Researcher: This site, on a bacterial cyclophilin-like domain, mixes aromatic and aliphatic side chains with polar loops and charged groups. How can an antibody Fv cover the greasy parts without leaving the polar ones unpartnered?
The target sequence: MSAACPAAAAEKLTITVTVAGKSFTIVLDDSVTTRALTARLPLELRMSDLNGNEKYAALGAPLPTRSERPGQIRAGDFMLFGDDCLVLFYETFPSAYSYTHLGRADDPEGLSQALGDGDVTVLFERKR
The starting Fv: VH: QVQLQESGPGLVKPSQTLSLTCSFSGFSLSMIFYEVGWIRQPSGKGLEWLAHIEGSGSKYYNPSLKSRLTISKDTSKNQVSLKITSVTAADTAVYFCARNEDDYINYHDWGQGTLVTVSS VL: DIQMTQSTSSLSASVGDRVTITCRASQDIDNFLSWYQQKPGKAVKLLIYYANNLESGVPSRFSGSGSGTDYTLTISSLQQEDFATYFCLQEYSDPWTFGQGTKLEIK

The two are predicted to dock like this:
Amino acid sequence: MSAACPAAAAEKLTITVTVAGKSFTIVLDDSVTTRALTARLPLELRMSDLNGNEKYAALGAPLPTRSERPGQIRAGDFMLFGDDCLVLFYETFPSAYSYTHLGRADDPEGLSQALGDGDVTVLFERKR
Amino acid sequence: QVQLQESGPGLVKPSQTLSLTCSFSGFSLSMIFYEVGWIRQPSGKGLEWLAHIEGSGSKYYNPSLKSRLTISKDTSKNQVSLKITSVTAADTAVYFCARNEDDYINYHDWGQGTLVTVSS
Amino acid sequence: DIQMTQSTSSLSASVGDRVTITCRASQDIDNFLSWYQQKPGKAVKLLIYYANNLESGVPSRFSGSGSGTDYTLTISSLQQEDFATYFCLQEYSDPWTFGQGTKLEIK
């Protein structure tokens, strides 16, 4: 029997999101898009609220895209609208819009509470 | 309050290109989240979806007509346009534009429609 | 393509009647369905979105119900101004497709 250890579980690509002094983890997809995003971190973004469902902010410079219609958004989903608009969802709802999927928060309820109403400042950082 | 207004040629000869424009008030194409679509209704018939464009610039077309359709937007003029090439009498219809900003709702606000007749 | 069928093309009713208009999808559309009202010379008006949500400003006599492939628009007590053509729209997948319409005539 080979003594070769199976490769460790695929290393998760993660980032830290800090909101109102509380930190949350987003587990990112492993993609050209998320690697490009990670290379730009840290980012401190003033995020606007849309429809009581999501916070969004434009990066000002494009990322690679692979837009698809998800059909249903889940609270904690982290997505890219168009080529430069980061979207952090805090409600579960059906959506007709197209997004590039970036990842998900591992504690969607805690993140939703911290995001609160209205505009909010969010710090995105690489995780050690 | 959002209002949409279609503008078109009224009369187009067969084989020509039909060009339509949708203009907006109370709404700006410089916003991030929206979709604007084109729908037509031949006389005495139902509605047919033609195309839409999202704020992202993503474009979607009815496959039965895709080779003849082009949707575009001009943010500086605050206009969305539709072109239909090689028109025939079957393209005679009232043409509507419609838009939505809400993730849940499609085509919340509609224009009044503009009649286009294809006739020699 | 998803076909939307409104089996009744024309319906006559009196003021005060309860009216139902049905729409059937050729496959499950997961409540991605809206209802519209069209009157001659007027802009099309959204009534119901995501199968059963009443749009702001639409009278409460309108309601939507259904799931899967079968959806219904109900007017609980028909008014004179409800004379119009009613369409469903599926937005589950491209191409988005309308039902052929049901013309509601007031006796």

Modeller: All structures and outcomes here are computational predictions, untested by experiment. Numbering is sequential along each chain. H: and L: mark the antibody's heavy and light chains, and unprefixed residues belong to the target.

Researcher: The first trial puts valine in place of H:Tyr34, in CDR-H1, which only grazes Tyr97.

Modeller: Predicted binding is greatly reduced, and no reliable pose emerges. So light a contact hardly explains that; perhaps the ring supports the loop's shape.

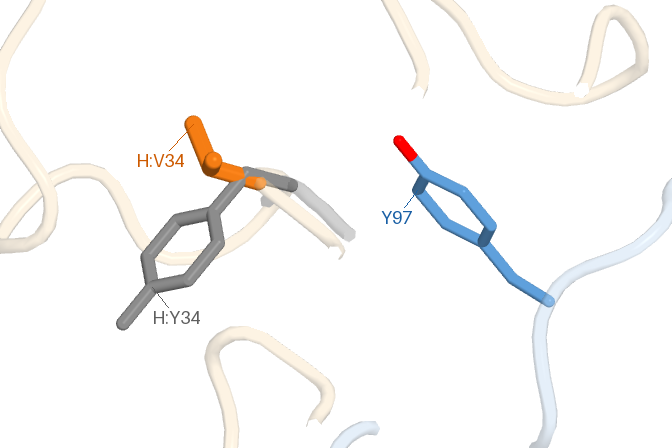
Valine in place of H:Tyr34 near Tyr97, with the old side chain gray, the new one orange and the target blue. Only one of the repeated predictions is pictured each time, with dashes for its possible hydrogen bonds; the discussion ignores those that don't recur across predictions.

Researcher: What about methionine in place of H:Ile32, which packs against Tyr56, Phe81 and Cys85, with aspartate in place of CDR-L3's L:Trp96, which lies against Arg69?

Modeller: The pair is computed to be unfavorable. The pose is uncertain, but a more flexible side chain or the lost ring could outweigh any attraction between aspartate and arginine.

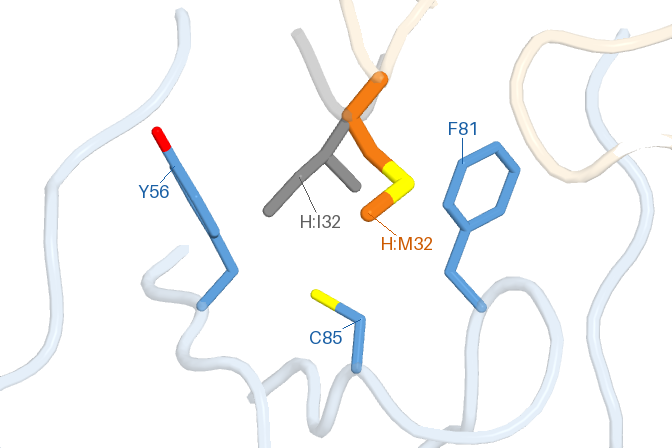
Methionine in place of H:Ile32, with Tyr56, Phe81 and Cys85.

Researcher: Next comes phenylalanine in place of H:Ser56, against Phe81 in CDR-H2, and histidine in place of H:Asp102, brushing Asn51 and Tyr97 in CDR-H3.

Modeller: These are expected to reduce affinity, so the starting design stays. With no dependable pose, crowding near Phe81 is only a guess.

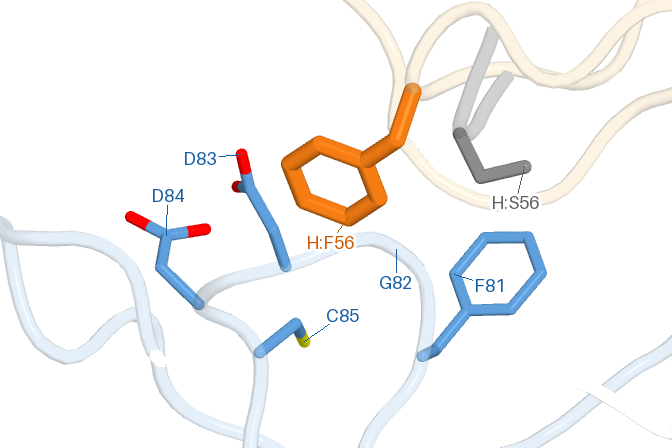
Phenylalanine in place of H:Ser56, with the target stretch from Phe81 to Cys85.

Researcher: And proline alone in place of that lightly touching H:Asp102?

Modeller: Predicted binding is improved, making this the best design so far. The proline's backbone hydrogen-bonds to Asn51. H:Asp103 gains a hydrogen bond to Asn53, H:Glu35 a salt bridge to Arg69, and H:Ile105 packing on Pro94, while some contacts with Tyr97 and Cys85 go. Proline restricts the backbone, so it may hold CDR-H3 in a suitable shape.

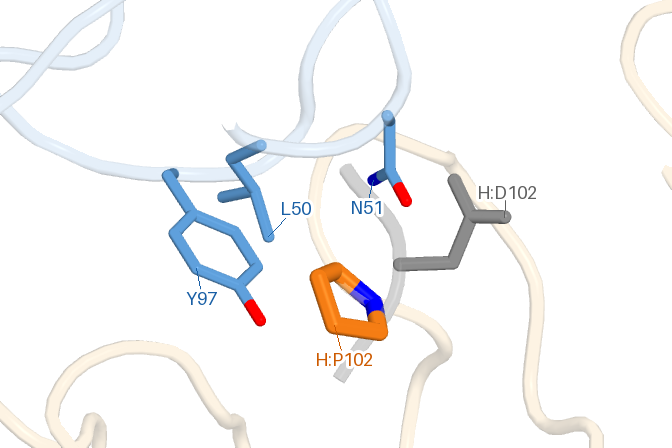
Proline in place of H:Asp102, with Leu50, Asn51 and Tyr97.

Researcher: H:Asp103 now hydrogen-bonds to Asn51 and Asn53 and packs on Phe93, but sits near the like-charged Glu54. Suppose we have glutamate in place of it, and lysine in place of CDR-L2's L:Tyr50, which rests on Pro94.

Modeller: That is computed to be strongly unfavorable, with no trustworthy pose. Glutamate keeps the repulsion and may overshoot the asparagines, while lysine offers Pro94 no flat ring. Either could be responsible.

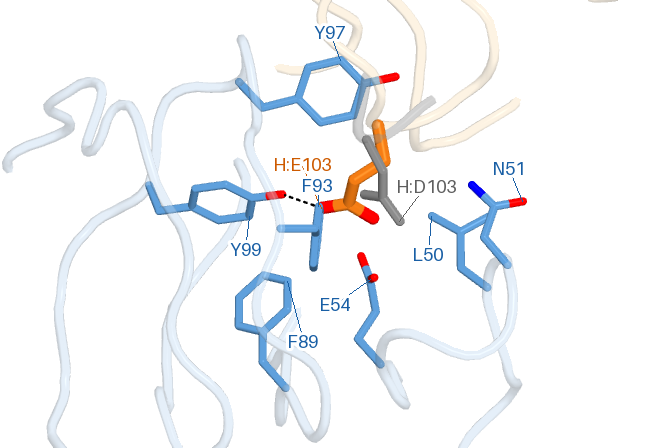
Glutamate in place of H:Asp103, with target residues including Asn51, Glu54 and Phe93.

Researcher: Take aspartate in place of H:Pro102, bonded to Asn51; valine in place of H:Ile105, against Pro94, Ser95 and Ala96; and tyrosine in place of L:Trp96, against Arg69 and Ala96.

Modeller: Predicted binding is sharply reduced, and the pose is unresolved. Undoing the proline probably contributes, and the smaller side chains may pack less well.

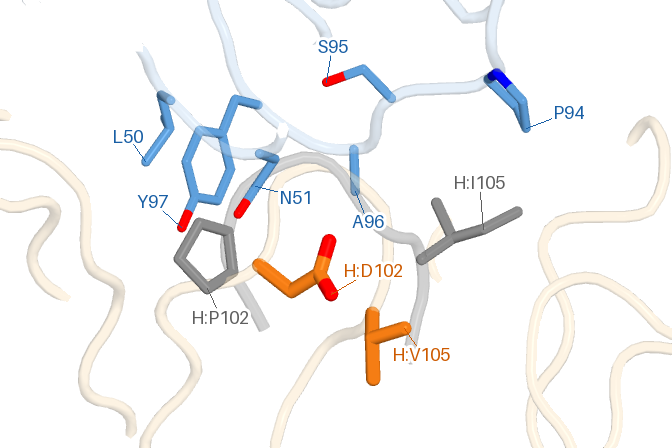
Valine in place of H:Ile105 and aspartate in place of H:Pro102, with Leu50, Asn51 and Pro94 through Tyr97.

Researcher: H:Phe33 nestles among Leu50, Tyr56, Phe81 and Tyr97. How does tyrosine in place of it fare, with serine in place of H:Asp103, the asparagines' partner?

Modeller: The combination is expected to reduce affinity. No convincing pose results, though burying a hydroxyl in a greasy patch or weakening the asparagine bonds could each be costly.

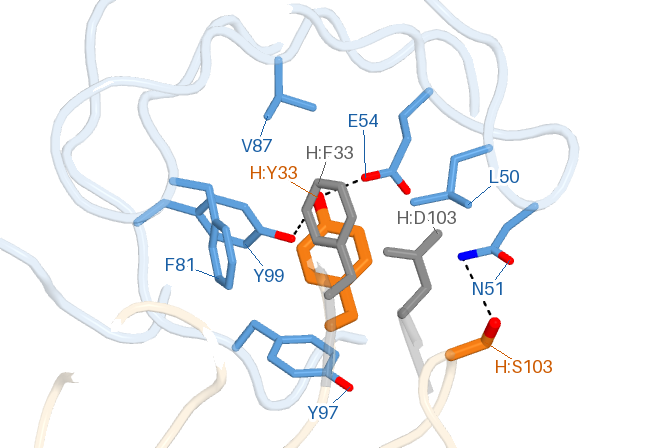
Tyrosine in place of H:Phe33 and serine in place of H:Asp103, with neighbors including Leu50, Asn51, Glu54 and Phe81.

Researcher: Another trial has serine in place of H:Asp103, histidine in place of H:Ser56 beside Phe81, and tryptophan in place of L:Phe32, which covers Gly71 and Pro94 from CDR-L1.

Modeller: This set is computed to be highly unfavorable, again without a settled pose. Removing the charge near Glu54 evidently does not offset the other effects, which might include crowding by the bulkier rings.

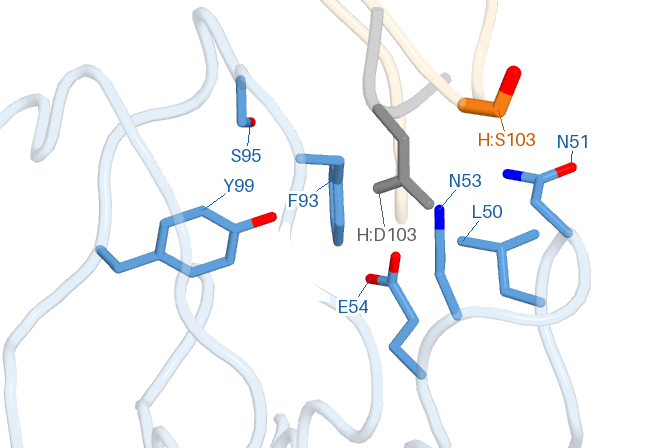
Serine in place of H:Asp103, with target residues including Asn51, Asn53 and Glu54.

Researcher: What of tryptophan in place of H:Tyr60, which hydrogen-bonds to Ser98 from CDR-H2?

Modeller: Predicted binding is essentially unchanged. The indole packs against Arg69, while the Ser98 bond and H:Glu35's salt bridge disappear, plausibly an even trade. Tyrosine stays.

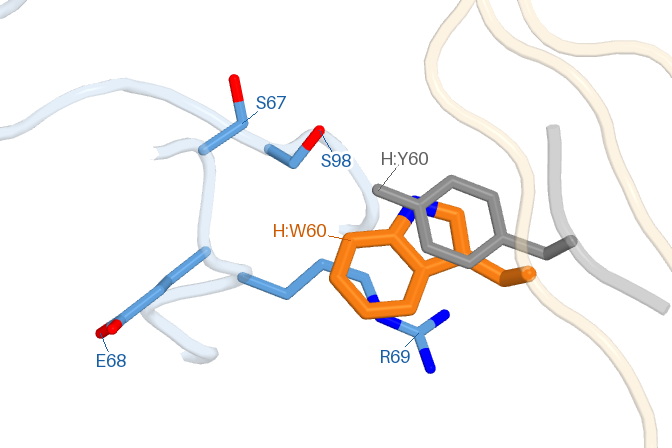
Tryptophan in place of H:Tyr60, with Ser67, Glu68, Arg69 and Ser98.

Researcher: Then consider serine in place of H:Glu35, paired with Arg69; phenylalanine in place of H:Tyr60, bonded to Ser98; and glycine in place of H:Asp103, bonded to the asparagines.

Modeller: Together they are expected to reduce affinity substantially, and no firm pose remains. Several polar contacts presumably vanish without compensation, and glycine may loosen CDR-H3.

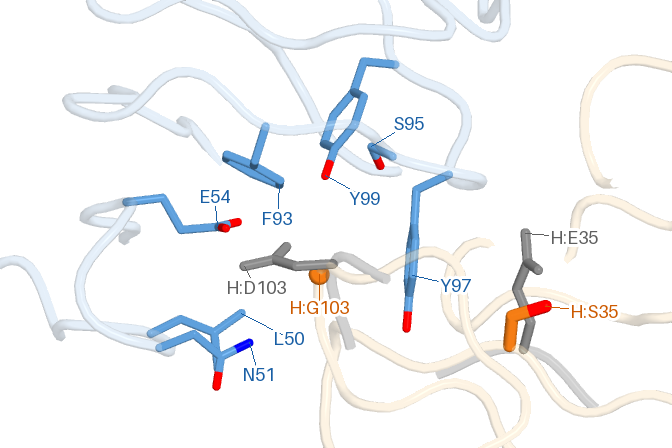
Glycine in place of H:Asp103 and serine in place of H:Glu35, with neighbors including Asn51, Glu54 and Tyr97.

Researcher: In CDR-H1, we have phenylalanine in place of H:Met31, which lacks steady contact; phenylalanine in place of H:Tyr34, whose backbone now bonds to Tyr97; and leucine in place of H:Glu35, Arg69's partner.

Modeller: Predicted binding is greatly improved, and this becomes the best design so far. H:Phe31 reaches Leu50, H:Phe34 keeps the backbone bond, and H:Leu35 packs against Ala96 and Tyr97. H:Phe33 and H:Asn100 gain bonds to Tyr97, although H:Ile32 and H:Ile105 lose some packing. Added nonpolar burial seems to outweigh the salt bridge, but no single mutation can be credited. Unlike valine, phenylalanine preserves the ring at position 34.

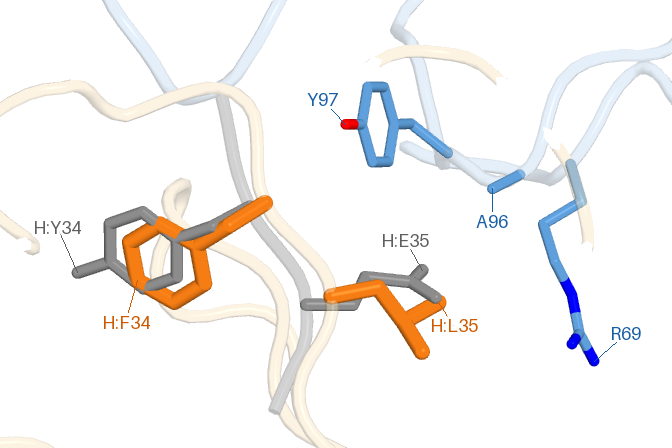
Leucine in place of H:Glu35 and phenylalanine in place of H:Tyr34, with Arg69, Ala96 and Tyr97.

Researcher: Does leucine in place of L:Glu91, a CDR-L3 residue with no lasting target contact, matter?

Modeller: It is computed to be about neutral and is not kept. Leucine finds no steady partner either, which probably explains it, though H:Tyr104 slips off Phe93.

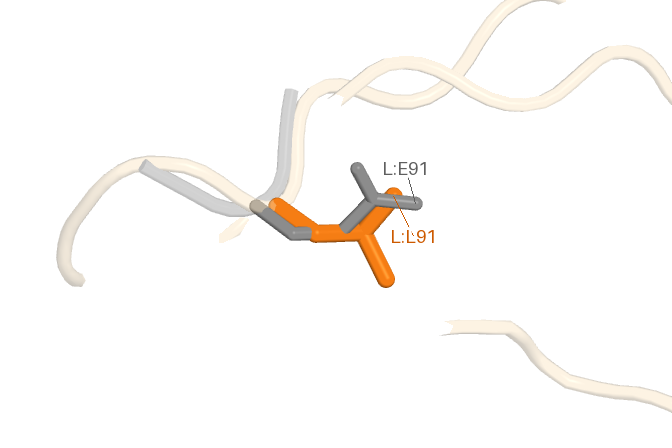
Leucine in place of L:Glu91, with no target residue near enough to draw.

Researcher: How about aspartate in place of H:Ser58, which skims Ser67 and Ser98 from CDR-H2, and glycine in place of H:Asn106, which has no steady target contact in CDR-H3?

Modeller: The pair is expected to enhance affinity and is carried forward. H:Asp58 hydrogen-bonds to Ser67, while the glycine stays off the target. Backbone bonds to Tyr97 shift from H:Phe33 and H:Phe34 to H:Leu35 and H:Glu101, and H:Pro102 meets Leu50. The carboxylate suits a serine hydroxyl, but glycine may also let the loop settle.

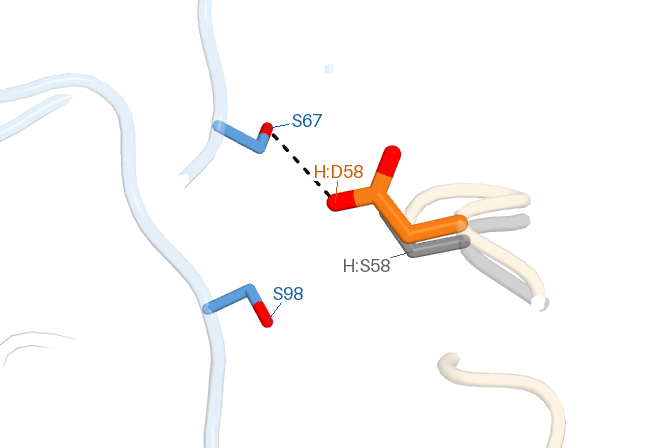
Aspartate in place of H:Ser58, with Ser67 and Ser98.

Researcher: H:Glu54, in CDR-H2, packs against Tyr97 and bonds to Ser98's side chain and backbone. What happens with isoleucine in place of it, and tyrosine in place of L:Trp96, now against Ala96?

Modeller: Predicted binding is severely reduced, despite new contacts. Isoleucine packs on Phe81 and Tyr97, the tyrosine bonds to Arg69, and H:Asp58 reaches Ser98. But the glutamate's bonds are gone, as are CDR-H3 backbone bonds from H:Glu101 to Tyr97 and H:Asp103 to Ser95. Those losses likely dominate, though either mutation could be to blame.

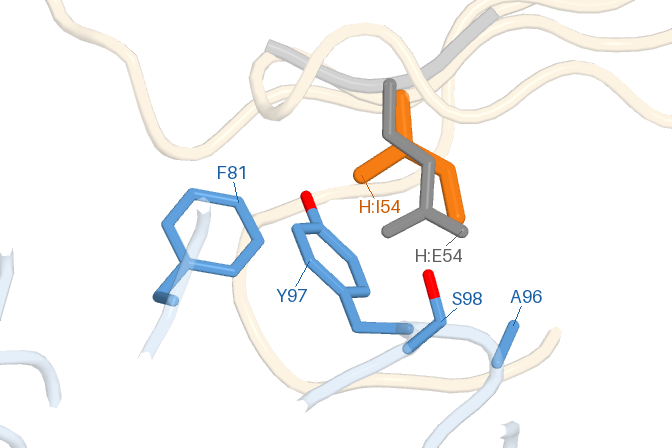
Isoleucine in place of H:Glu54, with Phe81, Ala96, Tyr97 and Ser98.

Researcher: And tyrosine in place of H:Gly55, which scarcely meets Phe81?

Modeller: That mutation is computed to be very unfavorable. The ring packs on Phe81 and H:Ile32 regains Tyr56, but H:Ile32 leaves Phe81, H:Phe31 leaves Leu50, and H:Phe33 leaves Cys85. The added bulk appears to displace CDR-H1.

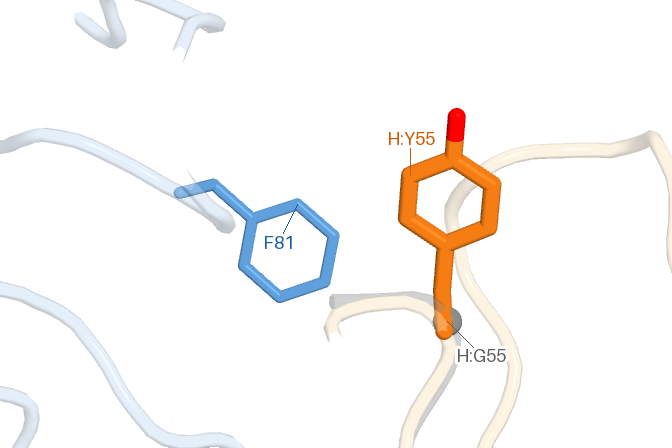
Tyrosine in place of H:Gly55, with Phe81.

Researcher: Which design comes out best overall?

Modeller: The one carrying H:Phe31, H:Phe34, H:Leu35, H:Asp58, H:Pro102 and H:Gly106, with the light chain unaltered. Its interface is modelled with confidence, and predicted binding is greatly improved over the start.
Its sequence: VH: QVQLQESGPGLVKPSQTLSLTCSFSGFSLSFIFFLVGWIRQPSGKGLEWLAHIEGSGDKYYNPSLKSRLTISKDTSKNQVSLKITSVTAADTAVYFCARNEPDYIGYHDWGQGTLVTVSS VL: DIQMTQSTSSLSASVGDRVTITCRASQDIDNFLSWYQQKPGKAVKLLIYYANNLESGVPSRFSGSGSGTDYTLTISSLQQEDFATYFCLQEYSDPWTFGQGTKLEIK

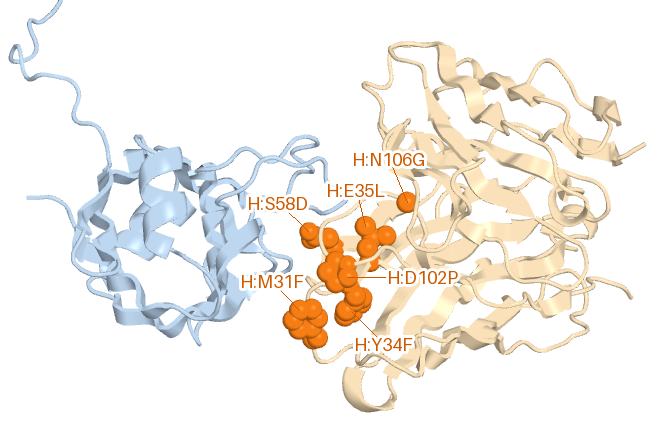
The final complex, with the target pale blue, the binder pale orange and side chains that differ from the start as orange spheres.

Researcher: So what does this target want from a binder?

Modeller: The predictions favor a nonpolar CDR-H1, with H:Phe31, H:Ile32 and H:Phe33 covering the patch around Leu50, Phe81 and Cys85, a ring at position 34, and H:Leu35 against Ala96 and Tyr97. They favor polar partners for the serines: H:Glu54 for Ser98 and H:Asp58 for Ser67. In CDR-H3, H:Pro102 and H:Asp103 engage the asparagines, while backbone bonds hold Tyr97. The light chain supplies the rings of L:Phe32 and L:Tyr50 over Pro94, and L:Asp94 opposite Arg69.

They disfavor valine at heavy position 34 and bulk at 55. Replacing H:Ser56, H:Asp103 or L:Trp96 also looks risky, though these only change alongside other mutations. Above all, avoid adding a contact that displaces existing packing or backbone bonds.